# Mutating an antibody Fv against acylphosphatase

The target was an acylphosphatase from Bacillaceae.

Target sequence: MAKLHAHMIISGRVQGVGFRFTTLQLADKYGITGWVRNLPDSTVEIEAEGKAEQLYQFIDQIKAGPSRVAKVRNVELSISDQLINYRTFNLKH

Starting antibody, numbered sequentially along each chain: VH: EVQLVESGGGLVQPGGSLRLSCAASGFSVSSFAMHWVRQAPGKGLEWVASIDPRFGRTSYADSVKGRFTISADTSKNTAYLQMNSLRAEDTAVYYCARPPDSEKVEGVGNALLYWGQGTLVTVSS VL: DIQMTQSPSSLSASVGDRVTITCRASQSVYDYLAWYQQKPGKAPKLLIYSADRLQSGVPSRFSGSRSGTDFTLTISSLQPEDFATYYCQQSAHIPWTFGQGTKVEIK

Modelled complex:
């Protein structure tokens, strides 16, 4: 199963609602590497790499809202086969 | 009102260069991804390149990688497509385009709502 | 790359007909699928975004649907001004790709 890379910008009620920490849990569950961070414009940015099937499931969960209080309004998604080869999944500042 | 105006097209010989401009008004280019889409005469649409100045990200179609460079100048509120080593198959009308505001439209994804009028590039001897 | 297989390549229909145009994506593109209308000499115009959402100002006779990787644009009652070429476009995967287009001609 080939690995893919995804970049996501998530808009909505997504900061201050446990979004980043829930994303870490989802990344561990699906074997995803990369990072998540808050941006100054109140969006969340994610870089995610993993096996295609697991990455698609990870993306599905992000789009649905990974925490109970988050409300995802939009996801700007870009999937490619150009890997960075992240080794872990971290919070980024 | 959002508007996009392309310019810089013209006739050029193979191997030559052109720089296309996409002058934006009604929004800041620093706040949105910007895209170039081309259409050869009588043919369909082809995505060429994208820039997202918010993150310093660019992407290119394989057919133009290494020859074209997309950029944006916030002070002039303009996106650019520098086209080098031009070939006959680069002959097309070039459009710039921008998605809707994701803060105003739920679930918009990456659709292209605003388009310029296009500028014609002809690569011929 | 994601291939967008659009069909038919062209069709002729009468005013009032129901017209259906399909696109198949070679892989999942989620709902990142748009439909555009293009008239000769003009830029494309967004009709449908996110597979089935109607863009503001677009007549309600246009609709979109998705079943897995199969997407459909429907014009419920064709009008003379609907003479145009229609394109689907996926924007989930880089490179973004368009269907080859469907030319709709009015008899």
């Amino acid at each position: 199963m080939a690995k893919l890379h995804a970049h996501m910008i998530i808009s909505g009620r997504v900061q201050g609602v446990g979004f980043r920490f829930t994303t870490l849990q989802l990344a561990d569950k699906y074997g995803i590497t990369g990072w998540v961070r808050n941006l100054p414009d109140s969006t969340v940015e994610i870089e995610a790499e993993g096996k295609a099937e697991q990455l698609y499931q990870f993306i599905d969960q992000i789009k649905a809202g990974p925490s109970r209080v988050a409300k995802v309004r939009n996801v700007e998604l870009s999937i490619s086969d150009q890997l960075i080869n992240y080794r872990t999944f971290n919070l980024k500042h | 009102e959002v508007q996009l105006v392309e310019s810089g097209g013209g006739l050029v010989q193979p191997g030559g260069s052109l720089r296309l401009s996409c002058a934006a008004s009604g929004f800041s280019v620093s706040s949105f991804a910007m895209h170039w889409v081309r259409q050869a005469p009588g043919k369909g649409l082809e995505w060429v390149a994208s820039i997202d100045p918010r993150f310093g990200r660019t992407s290119y179609a394989d057919s133009v990688k290494g020859r074209f460079t997309i950029s944006a100048d916030t002070s002039k509120n303009t996106a650019y497509l520098q086209m080098n080593s031009l070939r006959a198959e680069d002959t097309a009308v070039y459009y710039c385009a921008r998605p809707p505001d994701s803060e105003k439209v739920e679930g918009v994804g990456n659709a292209l709502l605003y388009w310029g009028q296009g500028t014609l590039v002809t690569v011929s001897s | 790359d994601i291939q967008m297989t659009q069909s038919p390549s062209s069709l002729s229909a009468s005013v009032g007909d129901r017209v259906t145009i399909t696109c198949r994506a070679s892989q999942s593109v989620y709902d990142y699928l748009a439909w555009y209308q293009q008239k000769p000499g003009k830029a494309p115009k967004l009709l449908i975004y996110s597979a089935d959402r109607l863009q503001s100002g677009v007549p309600s006779r246009f609709s979109g649907s998705r079943s897995g990787t199969d997407f459909t644009l429907t014009i419920s009652s064709l009008q003379p001004e609907d003479f145009a070429t229609y394109y689907c476009q996926q924007s989930a995967h880089i490179p973004w790709t368009f269907g080859q287009g469907t030319k709709v001609e009015i008899k």

All structures and binding effects here were predicted by computation, and none was measured experimentally.

1. Heavy-chain Ala33Pro + Pro99Arg + Val108Ser improved predicted binding over the starting antibody and became the reference. Position 99 in CDR-H3 had made no steady contact, but arginine packed against target Glu76 and formed a salt bridge. Pro33 only grazed that glutamate, and Ser108 lost valine's backbone hydrogen bond to target Asn74. The new charge pair was a plausible cause, though it was not tested alone.

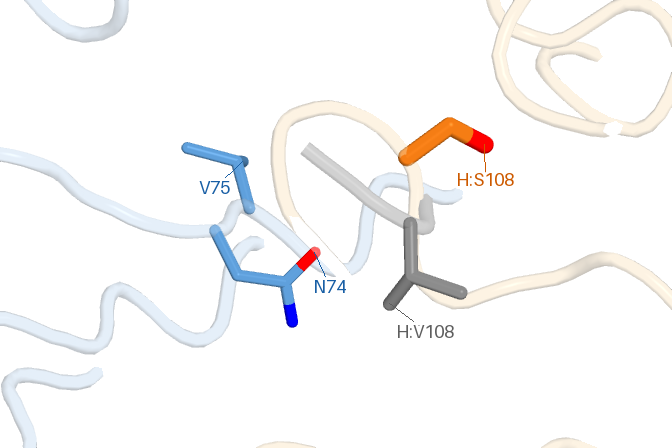
Heavy-chain Val108Ser beside target Asn74 and Val75, with the old side chain gray, the new one orange and target residues blue. The close-ups each come from a single predicted structure, whose polar contacts are dashed; the description keeps to bonds found in a majority of the models.

2. Heavy-chain Asn110Pro was predicted to bind much more weakly than the reference. The CDR-H3 asparagine had hydrogen-bonded to the backbone of target Leu77, which proline only brushed. The antibody shifted, and heavy-chain Gly107 lost its backbone bond to target Arg73. Proline cannot donate a hydrogen bond and constrains a loop, and either could have mattered.

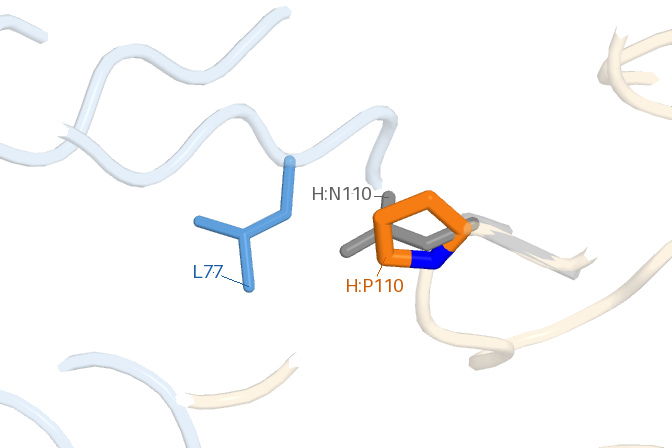
Heavy-chain Asn110Pro near target Leu77, with the old binder laid onto the new pose.

3. Heavy-chain Phe55Tyr + Ser108Phe + light-chain Ile94Leu left predicted binding essentially unchanged, so the reference stayed. In CDR-H2, Tyr55 kept phenylalanine's packing on target His7, Ile9 and Glu45 but lost Leu39. Phe108 packed on target Asn74 and bonded to it through its backbone, while Leu94 added contact with target Ser78. Gains and losses may have cancelled.

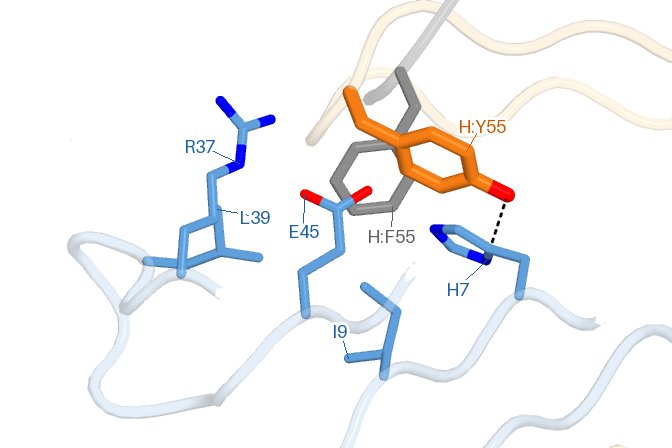
Heavy-chain Phe55Tyr among target His7, Ile9, Leu39 and Glu45.

4. Heavy-chain Arg54Asn + Phe55Val + Gly109Leu ranked lower. Asn54 gave up arginine's salt bridge to target Glu76, and the smaller Val55 no longer reached target His7 or Leu39. Leu109 packed on target Asn74 and Glu76 and moved its backbone bond from Asn74 to Val75, apparently too little compensation for the CDR-H2 losses.

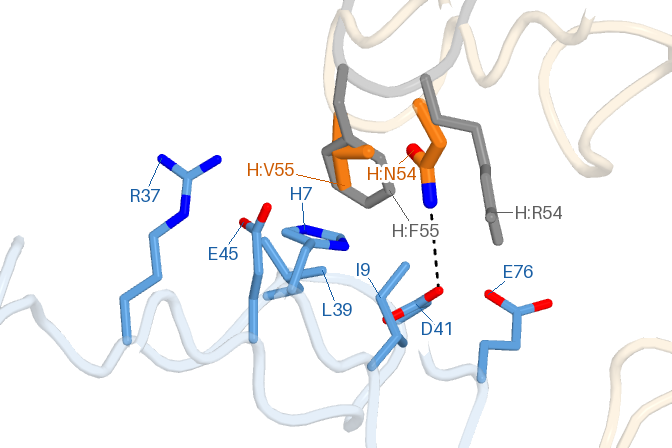
Heavy-chain Phe55Val and Arg54Asn with target His7, Ile9, Leu39, Asp41, Glu45 and Glu76.

5. Light-chain Tyr30Phe + Tyr32Leu + Ser91Trp was far inferior by the score. The CDR-L1 tyrosines had packed against a target helix and the adjacent strand, hydrogen-bonding to Lys63 and the backbones of Tyr56 and Val75. Both hydroxyls were removed, and a bulky tryptophan replaced a serine lying close to target Leu77. No reliable pose emerged, leaving the cause uncertain.

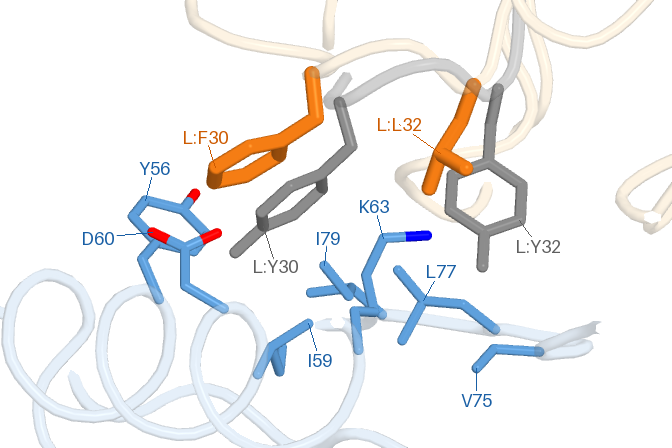
Light-chain Tyr30Phe and Tyr32Leu, laid onto the earlier design's pose, near target Tyr56, Ile59, Lys63, Val75 and Leu77.

6. Heavy-chain Arg54Tyr + Arg99Tyr + Glu103Arg greatly reduced predicted binding. Tyr54 packed on target Leu39 and Tyr99 on target Glu76, but both salt bridges to that glutamate were gone. Arg103 made only glancing contacts. Aromatic packing seemed a poor substitute for charge, especially with heavy-chain Asp52 also near target Glu76.

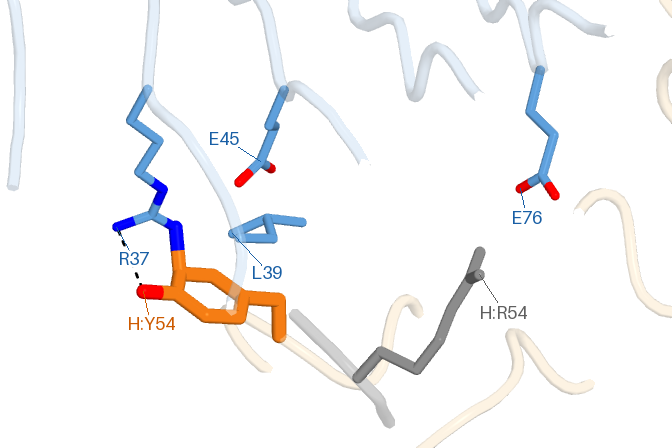
Heavy-chain Arg54Tyr with target Arg37, Leu39, Glu45 and Glu76.

7. Heavy-chain Phe55Met + Gly109Asp + light-chain Ala92Asp ranked far lower. Phe55 had covered the patch around target Ile9, while Gly109 and Ala92 had made backbone bonds to target Asn74 and Ile79. The design could not be placed confidently, so its contacts offered no explanation. Charges at such close approaches may have been costly, since burying a carboxylate strips away its water.

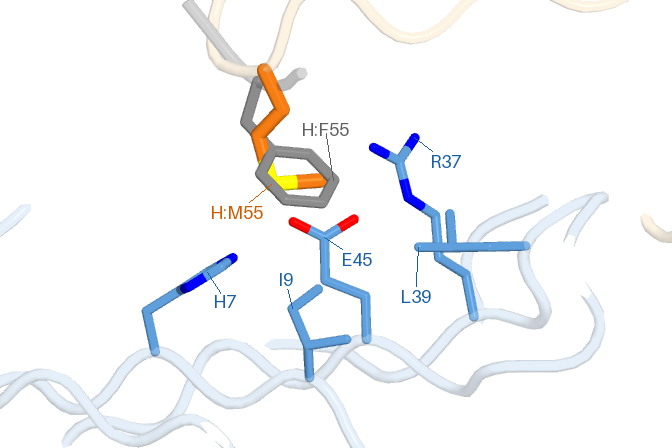
Heavy-chain Phe55Met near target His7, Ile9, Leu39 and Glu45.

8. Heavy-chain Arg99Thr + light-chain Asp31Gly was predicted to be very harmful. The salt bridges to target Glu76 and Lys63, respectively, disappeared, and neither replacement made steady contact. Light-chain Tyr30 also lost its hydrogen bond and part of its packing. The charge pairs probably helped hold the interface, but their contributions could not be separated.

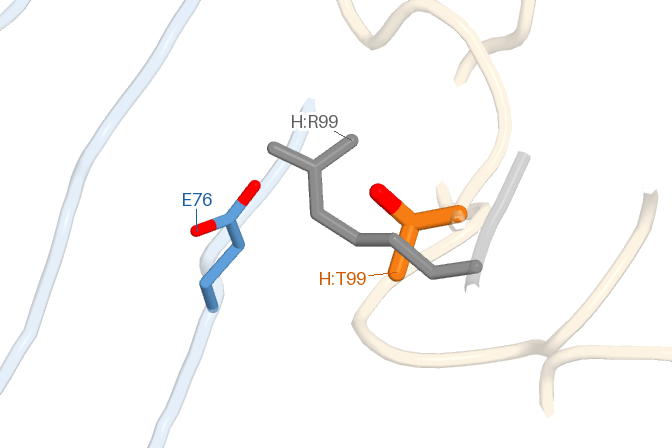
Heavy-chain Arg99Thr beside target Glu76.

9. With heavy-chain Arg54Ser, predicted binding fell sharply. Serine hydrogen-bonded to target Arg37 in place of the salt bridge to Glu76. The pose shifted, and neighboring heavy-chain Phe55 came away from target His7, Ile9 and Leu39. This single mutation suggested that Arg54 anchored CDR-H2, consistent with designs 4 and 6.

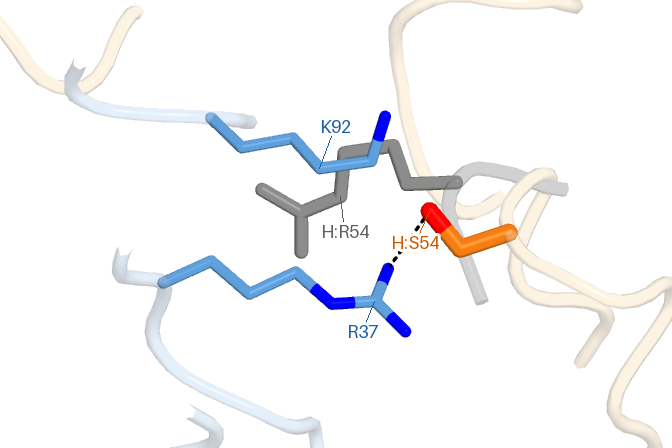
Heavy-chain Arg54Ser with target Arg37 and Lys92, the old binder laid onto the new pose.

10. Heavy-chain Phe55Leu was predicted to bind more tightly and became the reference. Leucine kept the packing on target Ile9, Leu39 and Glu45 but dropped His7. Heavy-chain Ser102 and Ser108 gained hydrogen bonds to target Asn74, while heavy-chain Arg57 lost its salt bridge to target Glu45. Leucine may have fitted this strand surface better, although the contacts alone did not explain the gain.

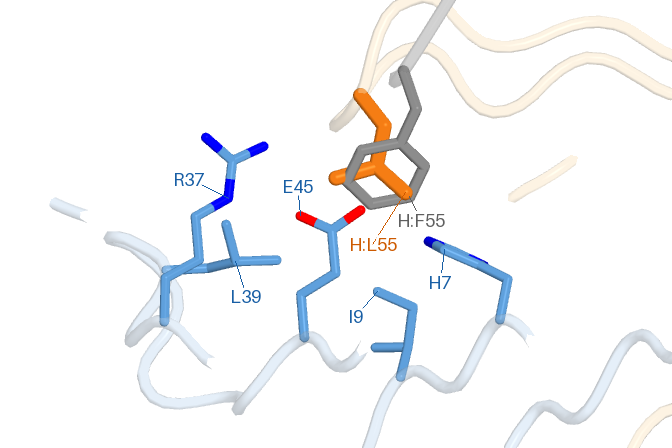
Heavy-chain Phe55Leu against target His7, Ile9, Leu39 and Glu45.

11. Heavy-chain Leu113Glu + light-chain Tyr30Leu ranked higher and was carried forward as the reference. Leu30 still packed on target Tyr56 and Ile59, without tyrosine's hydrogen bond or Leu77 contact, and light-chain Ser28 now packed on target Tyr56. Position 113 made no steady contact before or after. The tyrosine was evidently dispensable, but which mutation helped remained unclear.

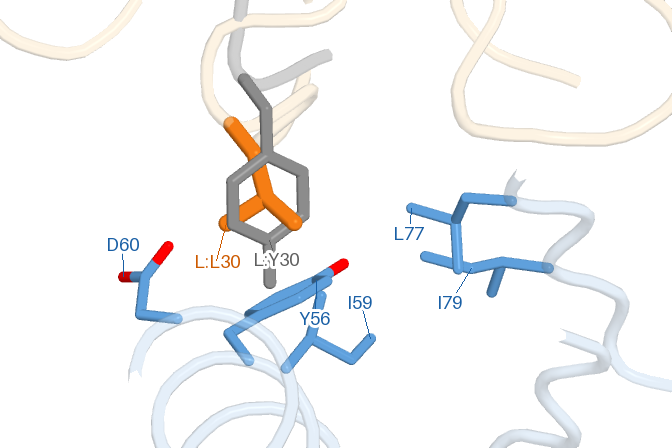
Light-chain Tyr30Leu near target Tyr56, Ile59 and Leu77.

12. Heavy-chain Glu106Tyr + Asn110Phe reduced predicted binding. Tyr106 still packed on target Arg73 but could not keep glutamate's salt bridges to target Lys71 and Arg73. Phe110 exchanged the hydrogen bond to the target Leu77 backbone for packing on Glu76. As in design 6, rings seemed unable to replace specific polar interactions.

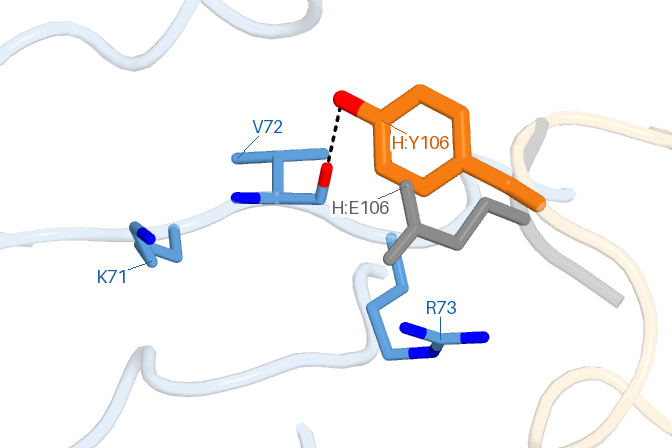
Heavy-chain Glu106Tyr beside target Lys71 and Arg73.

13. Heavy-chain Arg99Asp + light-chain Leu30Met was predicted to bind far more weakly. Met30 preserved the packing on target Tyr56 and Ile59, whereas Asp99 replaced the salt bridge to target Glu76 with a like charge. Two other CDR-H3 bonds, to target Asn74 and Lys71, were lost. The charge reversal was the likelier cause.

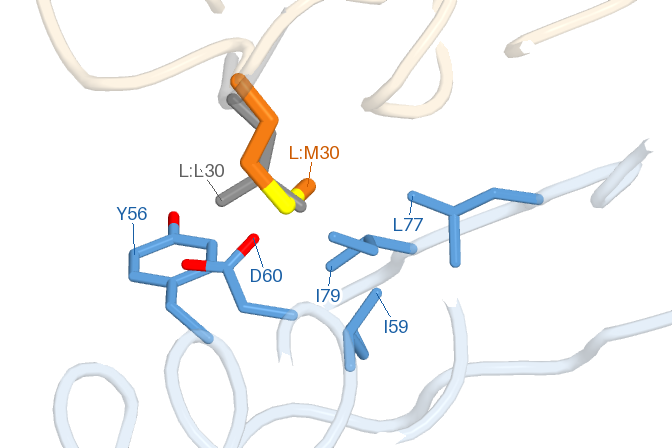
Light-chain Leu30Met against target Tyr56 and Ile59.

14. Light-chain Tyr32Ile was inferior by the score. Isoleucine retained contact with target Leu77 but lost the packing on Lys63 and the hydrogen bond to the Val75 backbone. Spanning helix and strand probably required tyrosine's length and hydroxyl, which leucine in design 5 also lacked.

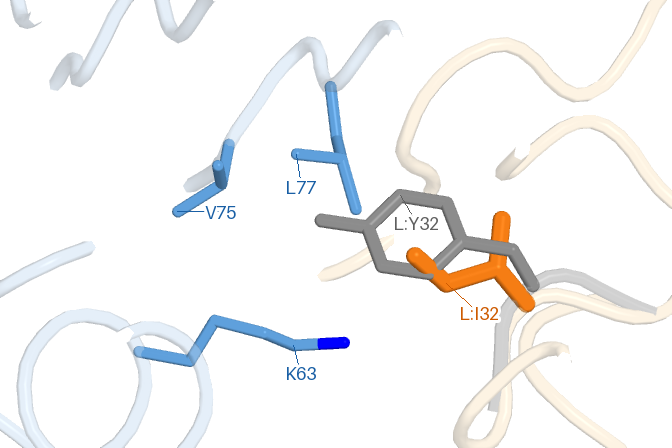
Light-chain Tyr32Ile with target Lys63, Val75 and Leu77.

15. Light-chain Ile94Leu was predicted to be harmless, with no clear benefit, and was not kept. This CDR-L3 position retained its backbone bond to target Ile79 and added packing on Ser78. A bond between backbones can survive a side-chain swap, which may explain the tolerance.

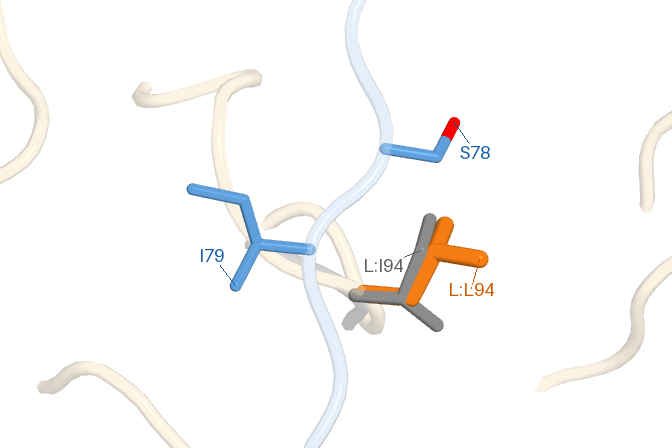
Light-chain Ile94Leu beside target Ser78 and Ile79.

16. Light-chain Ser28Gly ranked about level with the reference, which stayed. Serine's packing on target Tyr56 gave way to a hydrogen bond from the glycine backbone to the same residue, apparently an even trade.

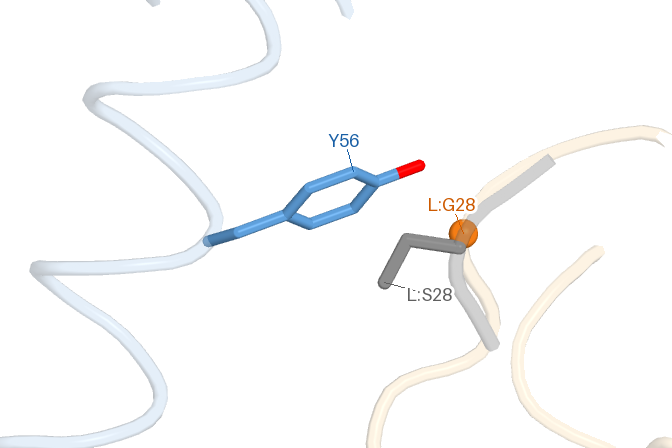
Light-chain Ser28Gly next to target Tyr56.

17. Heavy-chain Arg57His + light-chain Ala92Ile ranked much lower. The shorter, mostly neutral histidine still packed on target His7 but lost the salt bridge to Glu47. Ile92 kept its backbone bond and added packing on target Leu77 and Ile79, yet light-chain Ile94 lost its own bond to Ile79. Lost charge, crowding or both could have been responsible.

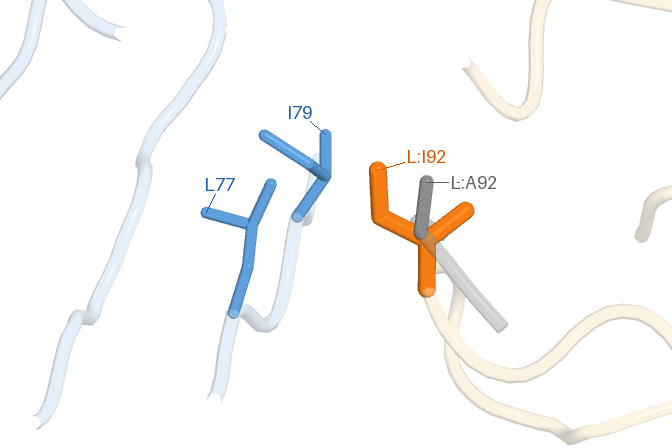
Light-chain Ala92Ile against target Leu77 and Ile79.

Design 11 was the best overall and ranked far higher than the start, with a confidently predicted interface. It carried heavy-chain Ala33Pro + Phe55Leu + Pro99Arg + Val108Ser + Leu113Glu and light-chain Tyr30Leu.

Final sequence: VH: EVQLVESGGGLVQPGGSLRLSCAASGFSVSSFPMHWVRQAPGKGLEWVASIDPRLGRTSYADSVKGRFTISADTSKNTAYLQMNSLRAEDTAVYYCARRPDSEKVEGSGNALEYWGQGTLVTVSS VL: DIQMTQSPSSLSASVGDRVTITCRASQSVLDYLAWYQQKPGKAPKLLIYSADRLQSGVPSRFSGSRSGTDFTLTISSLQPEDFATYYCQQSAHIPWTFGQGTKVEIK

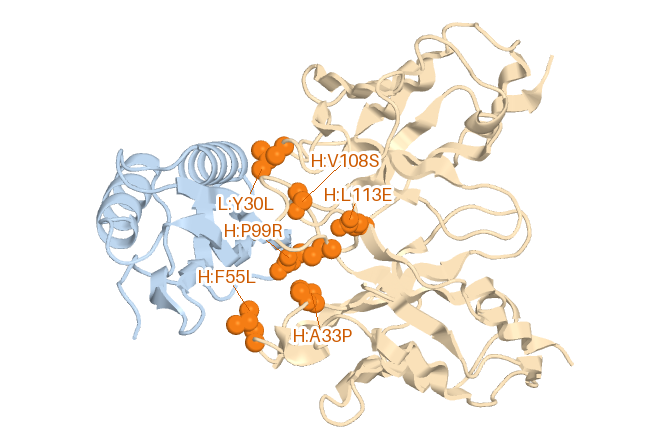
The final complex, with the target pale blue, the binder pale orange and side chains that differ from the start as orange spheres.

Against this target, the predictions favored matched charges: arginines at heavy-chain 54 and 99 for target Glu76 and, less certainly, heavy-chain Arg57 for target Glu47, heavy-chain Glu106 for target Lys71 and Arg73, and light-chain Asp31 for target Lys63. They also favored hydrogen bonds along the target strand from Arg73 to Ile79, supplied by heavy-chain residues 107 to 109 and Asn110, and by light-chain Tyr32 and the backbone at 92 and 94. Leucine suited heavy-chain 55 over target Ile9 and sufficed at light-chain 30 against target Tyr56 and Ile59, while light-chain 28 and 94 tolerated modest changes.

The predictions argued against removing positive charge or adding negative charge near target Glu76, putting proline at heavy-chain 110, and shortening light-chain Tyr32. Larger or charged residues at heavy-chain 109 and light-chain 92 also looked risky, though these were only tested alongside other mutations.